Researcher: The starting design is a minibinder against transcription factor Pcc1 from Mucorales.

Target: MDNKIYIEIPFPNERFASIAQQVMNVDEELRTDQVKRVITHKDNLLHVQFECYNTKMLRVAVSSFLEYLTMVTRTMEEDFNN

Starting design: QSILGYAADNGGRWIFTNPEGTEVTVRYDPRRRELLFRIDDEEEERPVPVDDPDLRELVREILPPGFPPDVILNLAEHALN

The predicted pose of the binder on its target:
């Protein structure tokens, strides 16, 4: 897979980045044969890497990730404030 | 504020590599409200204001062939919101 993108997203602290990594990685839905996604964190930075065979698949994978991350972060904010 | 609001206010960056090994690094400067593009190891970053009405065309002109401008623009949209 020759198309790669790496994304670095700062969170308010390491705890938020770690929770985002854990929640996003629970999704075991299959993108495995055409899309590879690796999510890790370092300090307060969420690290996301995508690898795809073509740019159309990369666009779809990144858009879906960002949409899902938005929902996850809103849920974290609700739990954090409780 | 919101977690994504924090990310937008503190910047972010992304690195795209095409099959030929060319690397494009993009970072967001929230104070200047600019995307800053670096091609491979060039020292100069190429700024694009995020509120420029020609943002999409400017990004396309900066990117080497084989880079998906829609992915970059989608990430920029999230950095702004």

How does it sit?

Modeller: All structures and binding effects here are computed predictions, not measurements. The binder's first strand pairs with target K4, Y6 and E8 through backbone hydrogen bonds. Its first helix covers target P10 to P12 and the area around T73, while its third helix lies along target R59 to L66.

Researcher: The first variant changes the binder's A to K at position 8, F to M at 16 and P to A at 19. Helix residue A8 has no stable partner, strand residue F16 touches target I5, and loop residue P19 touches target D2.

Modeller: Predicted binding is about the same. K8 finds no lasting partner, M16 still meets target I5, and A19 adds a backbone hydrogen bond to target D2.

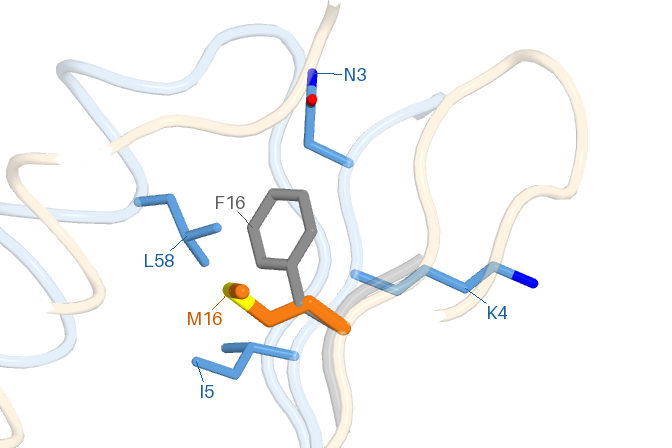
F to M at position 16, with the old side chain gray, the new orange, and target N3, K4, I5 and L58 blue. Each close-up shows one of several predicted models, with close polar atoms joined by dashes; the text goes by what most predictions agree on, which may be fewer bonds.

Researcher: What about I to G at position 3, I to F at 15 and V to I at 71? First-helix I3 nestles against target F11, F16, T73, M76 and E77, I15 pairs with target Y6, and third-helix V71 touches target R59.

Modeller: That is expected to hurt, and the binder cannot be placed reliably. Glycine removes a hydrophobic side chain and may loosen the helix, but the mutations aren't separated.

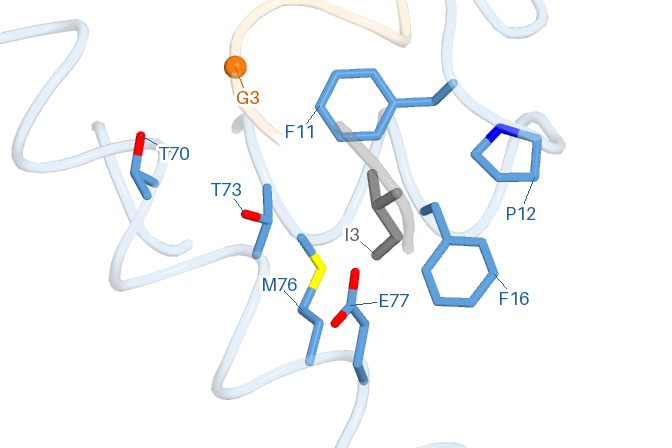
I to G at position 3, overlaid on the earlier pose, with target F11, P12, F16, T73, M76 and E77.

Researcher: And L to H at position 4, W to Y at 14 and P to Y at 19? The originals touch target T70 and T73, I7, and D2, respectively.

Modeller: This variant is predicted to bind worse. Its placement is uncertain, so contacts can't explain why.

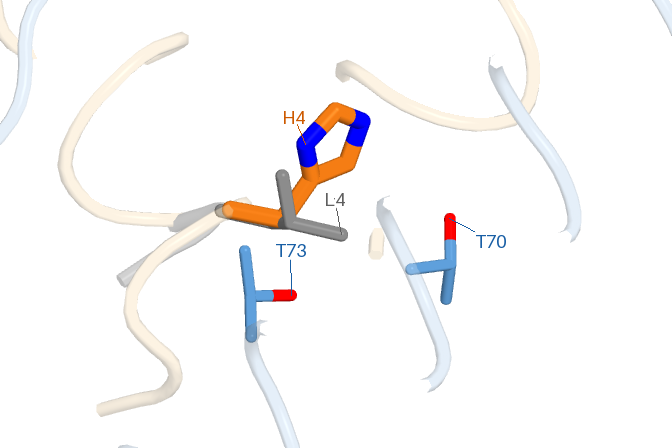
L to H at position 4, with target T70 and T73.

Researcher: Take L to Y at position 4, W to M at 14 and I to Y at 15, where the originals meet target T70 and T73, I7, and Y6.

Modeller: A predicted loss, again without a trustworthy pose. Disturbing helix and strand together may be too much.

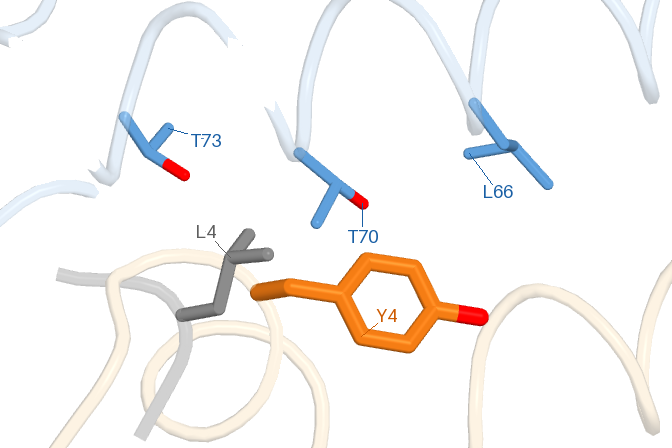
L to Y at position 4, with target L66, T70 and T73.

Researcher: Next come Y to K at position 6, A to L at 7 and R to E at 13. Binder Y6 covers target P10 to P12, A7 touches target P10, and R13 forms a salt bridge with target E8.

Modeller: Little change is expected, though the binder shifts. K6 bridges to target E77, L7 keeps target P10, and E13 loses the bridge. Binder W14 and I15 gain contacts while I3 loses some, so the effects may cancel.

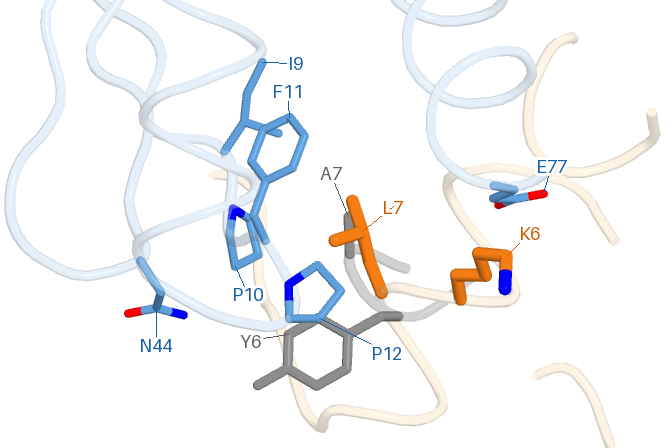
Y to K at position 6 and A to L at 7, with target P10, F11, P12 and E77.

Researcher: What of P to N at position 19, beside target D2?

Modeller: Predicted binding holds level. N19 touches target K4 instead, apparently an even trade.

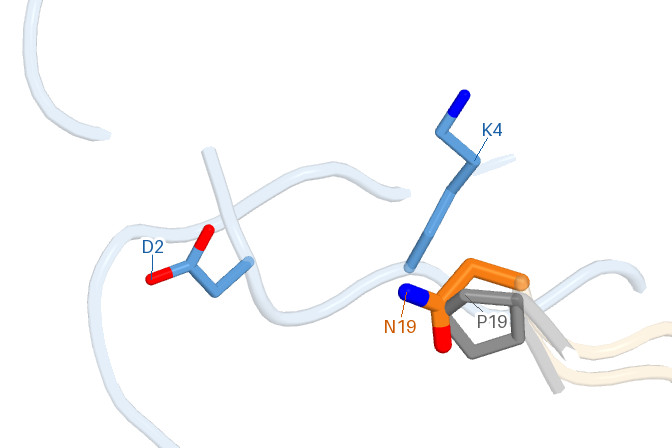
P to N at position 19, the old binder overlaid on the new pose, with target D2 and K4.

Researcher: And F to Y at position 16, against target I5?

Modeller: No real difference is predicted. Tyrosine keeps that contact, presumably through the same aromatic ring.

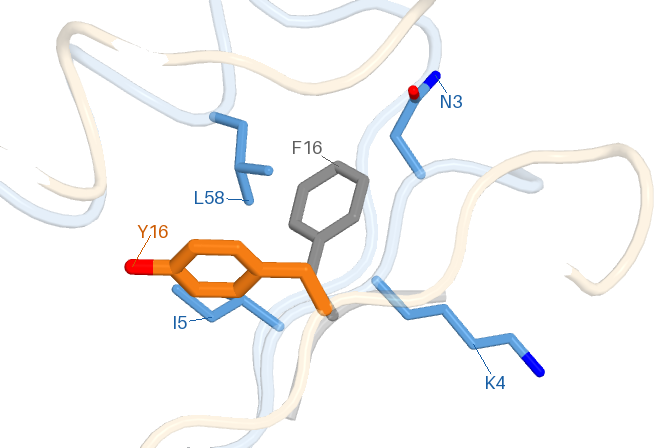
F to Y at position 16, with target N3, K4, I5 and L58.

Researcher: How does P to A at position 19, by target D2, fare alone?

Modeller: It is expected to bind similarly. A19 only grazes target D2, and binder L75 loses target V62, suggesting neither contact is essential.

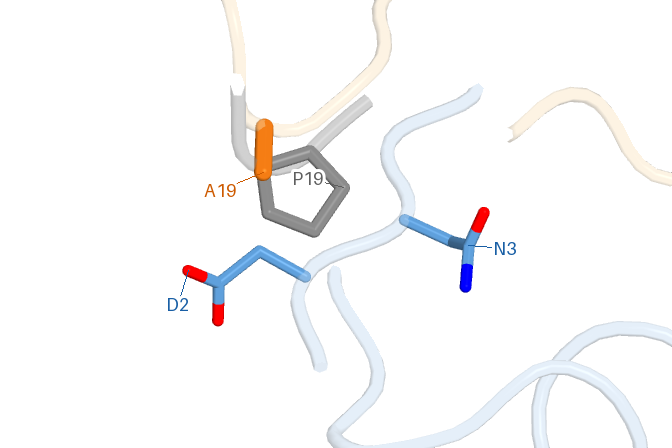
P to A at position 19, with target D2 and N3.

Researcher: In the third helix, H78 rests on target L66. What about H to Y at position 78?

Modeller: The prediction hardly moves. Y78 also rests there, so either ring seems adequate.

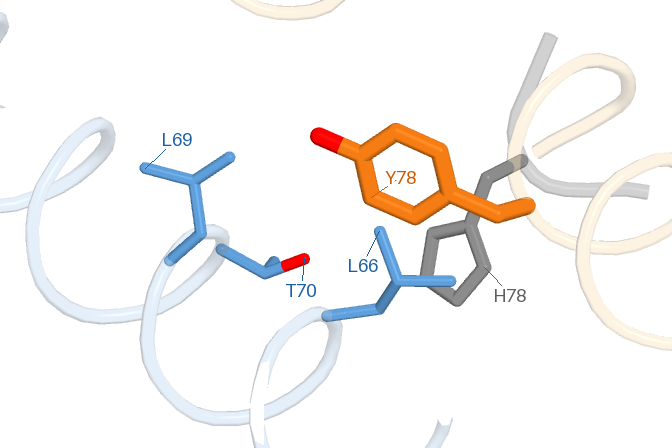
H to Y at position 78, with target L66, L69 and T70.

Researcher: Consider I to W at position 3, G to N at 12 and F to L at 16. I3 occupies the patch around target F11 and M76, loop residue G12 skims target E8 and P10, and binder F16 meets target I5.

Modeller: This is expected to be a far weaker binder, with no dependable pose. Tryptophan might crowd the patch, though any of these mutations could contribute.

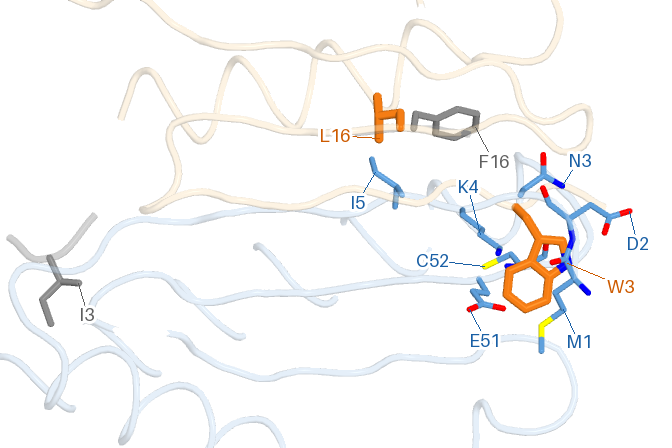
I to W at position 3 and F to L at 16, overlaid on the earlier pose, with target M1 to I5, E51 and C52.

Researcher: And V to L at position 71, against target R59?

Modeller: Predicted binding is essentially unchanged. L71 adds target L58, while binder N74 loses its hydrogen bond to target S63, perhaps offsetting that.

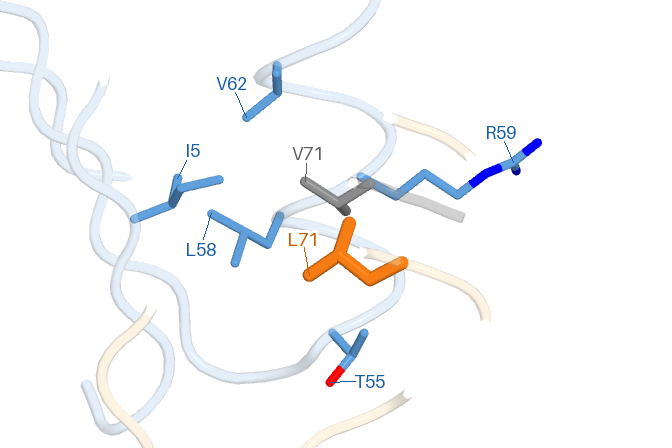
V to L at position 71, with target I5, T55, L58, R59 and V62.

Researcher: What about W to A at position 14, where the strand meets target I7?

Modeller: A large predicted gain, and this becomes the working design. A14 only brushes target Y6 and I7, but binder G66 gains a backbone hydrogen bond to target T55, and binder F67 reaches target N3 and I5. Removing bulk probably lets the binder settle better. Tyrosine and methionine here were larger than alanine and came with other mutations.

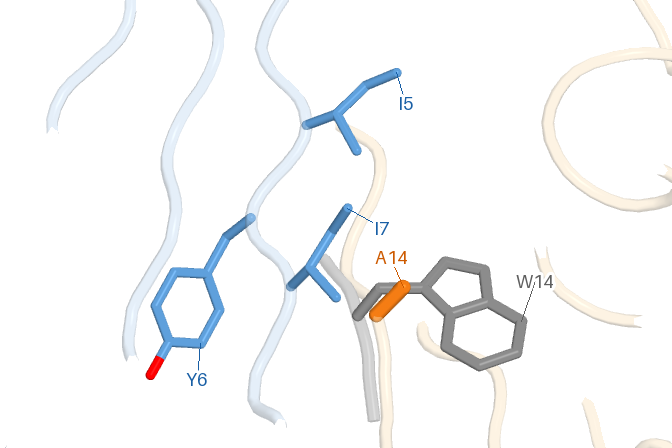
W to A at position 14, with target I5, Y6 and I7.

Researcher: Binder V71 now touches target I5, R59 and V62. What does V to I at position 71 do?

Modeller: It is predicted to weaken binding greatly. I71 touches target L58 and R59, while binder P19, G66 and F67 lose target M1, T55 and N3, respectively. The extra bulk may disrupt this particular seating.

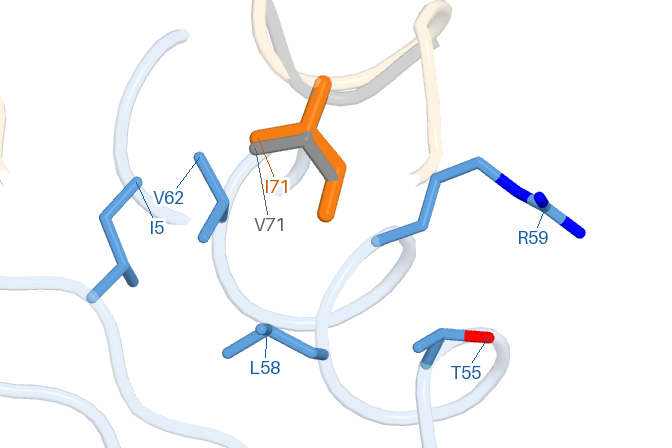
V to I at position 71, with target I5, T55, L58, R59 and V62.

Researcher: Next are G to F at position 12, P to D at 68 and A to L at 79. G12 skims target E8 and P10, loop residue P68 touches target T55, and third-helix A79 lacks a steady partner.

Modeller: This variant is predicted to bind better and becomes the working design. F12 remains peripheral, D68 forms a salt bridge with target R59, and L79 meets target I9. Binder L75 regains target I7, although the contacts with target M1, T55 and N3 go. Charge pairing and hydrophobic packing plausibly help, but no mutation is isolated.

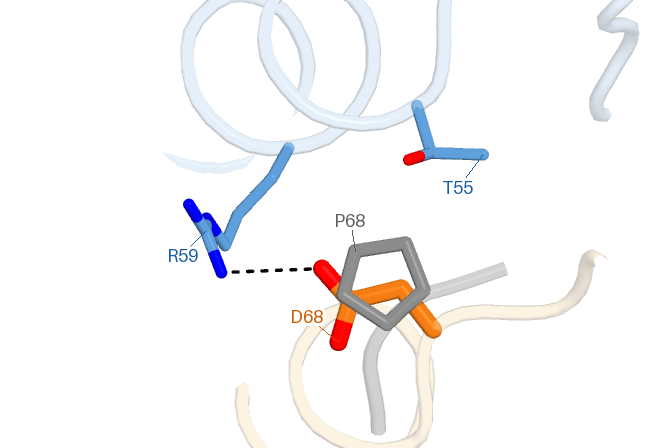
P to D at position 68, with target T55 and R59.

Researcher: What about I to F at position 3, Y to L at 6 and T to R at 17? I3 fills its patch, binder Y6 covers target P10 to P12, and T17 pairs with target K4.

Modeller: Together they are expected to hurt. F3 loses target F11 and L6 loses target P10, while R17 keeps the backbone pairing. Poorer packing of the first helix is a possible cause.

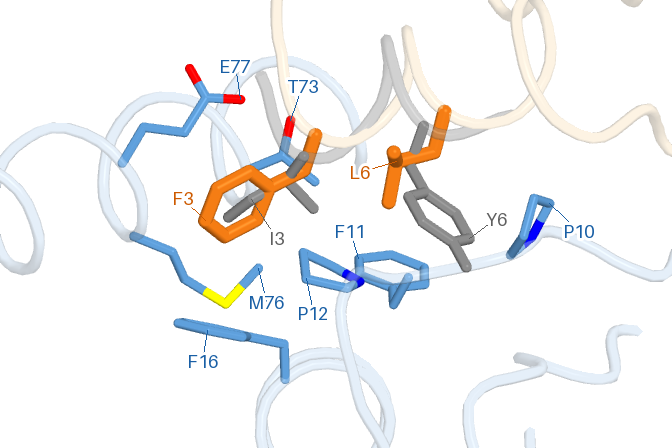
I to F at position 3 and Y to L at 6, with target P10, F11, P12, F16, T73, M76 and E77.

Researcher: Just before that helix, S2 hydrogen-bonds to target E77. And S to R at position 2?

Modeller: Predicted binding stays comparable. Despite their opposite charges, R2 scarcely reaches target E77, so the lost bond seems dispensable.

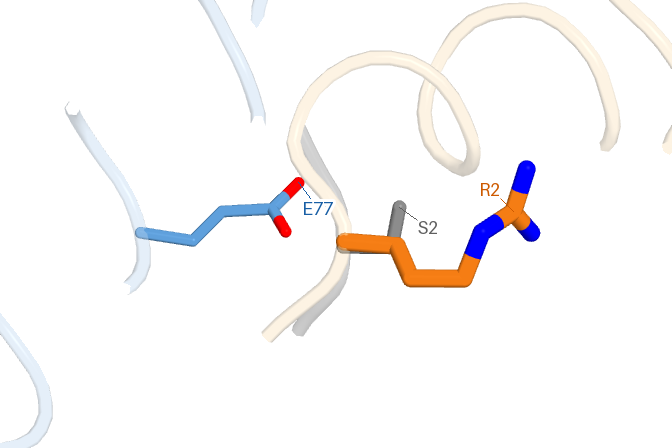
S to R at position 2, with target E77.

Researcher: Take I to V at position 3, L to H at 4 and F to V at 12. I3 sits in its patch, L4 touches target L69, T70 and T73, and F12 skims target E8 and P10.

Modeller: Neither gain nor loss is predicted. V3 keeps isoleucine's partners, H4 hydrogen-bonds to target T73, R74 and E77, V12 stays peripheral, and binder L79 adds target L66. Polar bonds may replace leucine's packing, so histidine needn't have caused the earlier loss.

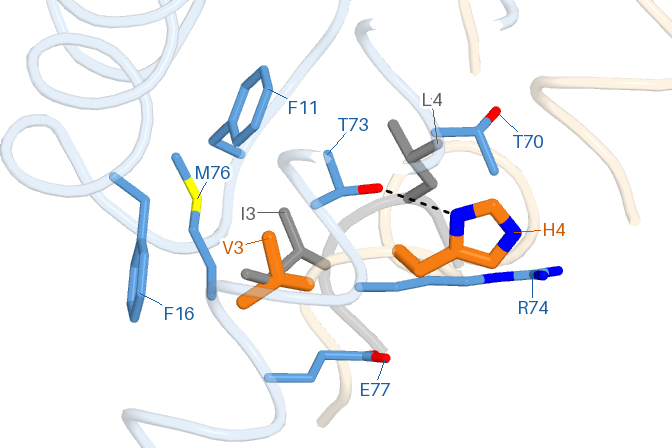
I to V at position 3 and L to H at 4, with target F11, F16, T70, T73, R74, M76 and E77.

Researcher: What does V to I at position 71 do in this working design, where valine touches target R59 and V62?

Modeller: Here it is expected to make little difference. I71 keeps both and adds target L58. The loop contacts it disrupted before are already absent, which may explain the tolerance.

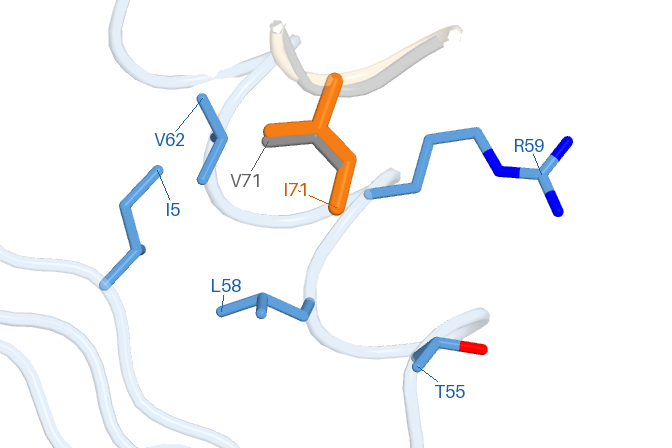
V to I at position 71, with target I5, T55, L58, R59 and V62.

Researcher: And S to A at position 2, where serine bonds to target E77?

Modeller: Binding is predicted to stay much the same. A2 bonds to that glutamate through the backbone, so the hydroxyl appears unnecessary.

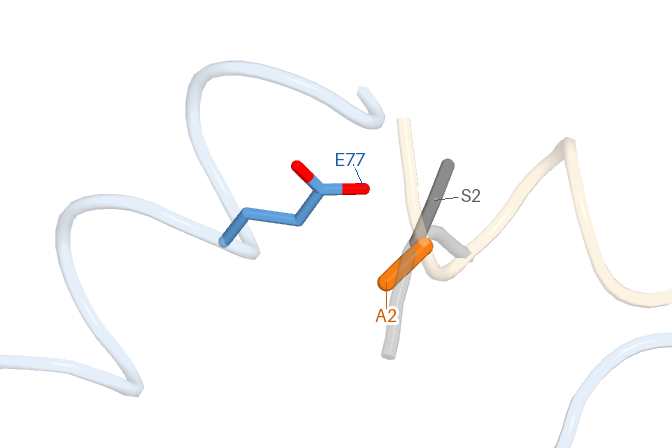
S to A at position 2, with target E77.

Researcher: Which design is best overall?

Modeller: The one carrying W to A at position 14, G to F at 12, P to D at 68 and A to L at 79. It is predicted to bind far better than the start, with a confidently modelled interface.

Final design: QSILGYAADNGFRAIFTNPEGTEVTVRYDPRRRELLFRIDDEEEERPVPVDDPDLRELVREILPPGFDPDVILNLAEHLLN

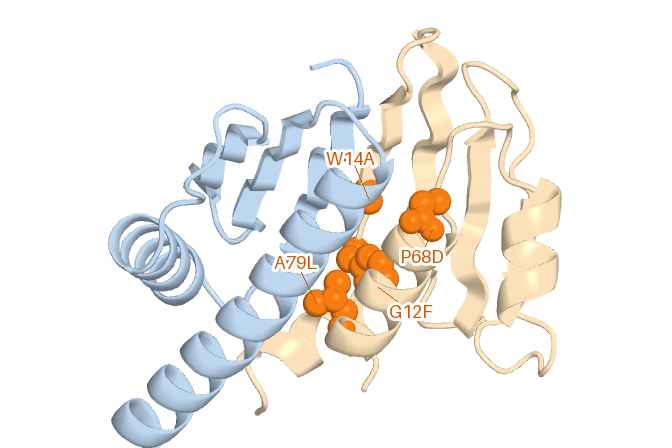
The final complex, target pale blue and binder pale orange, with side chains that differ from the start as orange spheres.

Researcher: What does this target want from a binder?

Modeller: The predictions favor a strand whose positions 13, 15 and 17 pair with the target's backbone, with a small residue at 14, the clearest single lesson. Position 16 suits an aromatic or methionine against target I5.

In the first helix, they favor isoleucine or valine at 3, against target F11, F16 and M76. Around the third helix, they favor acidic residues at 68 and 70 beside target R59, and leucines at 75 and 79 on target I7, L66 and I9, though the evidence for 68 and 79 is joint, and 70 and 75 were never varied. Binder positions 2, 19 and 78 tolerate some change.

They argue against tryptophan at 14 and, less certainly, against glycine or aromatics at 3 and aromatics at 15, which appear only in combined losses. Valine is the safer choice at 71, where extra bulk is predicted to be neutral or very costly depending on the surrounding design.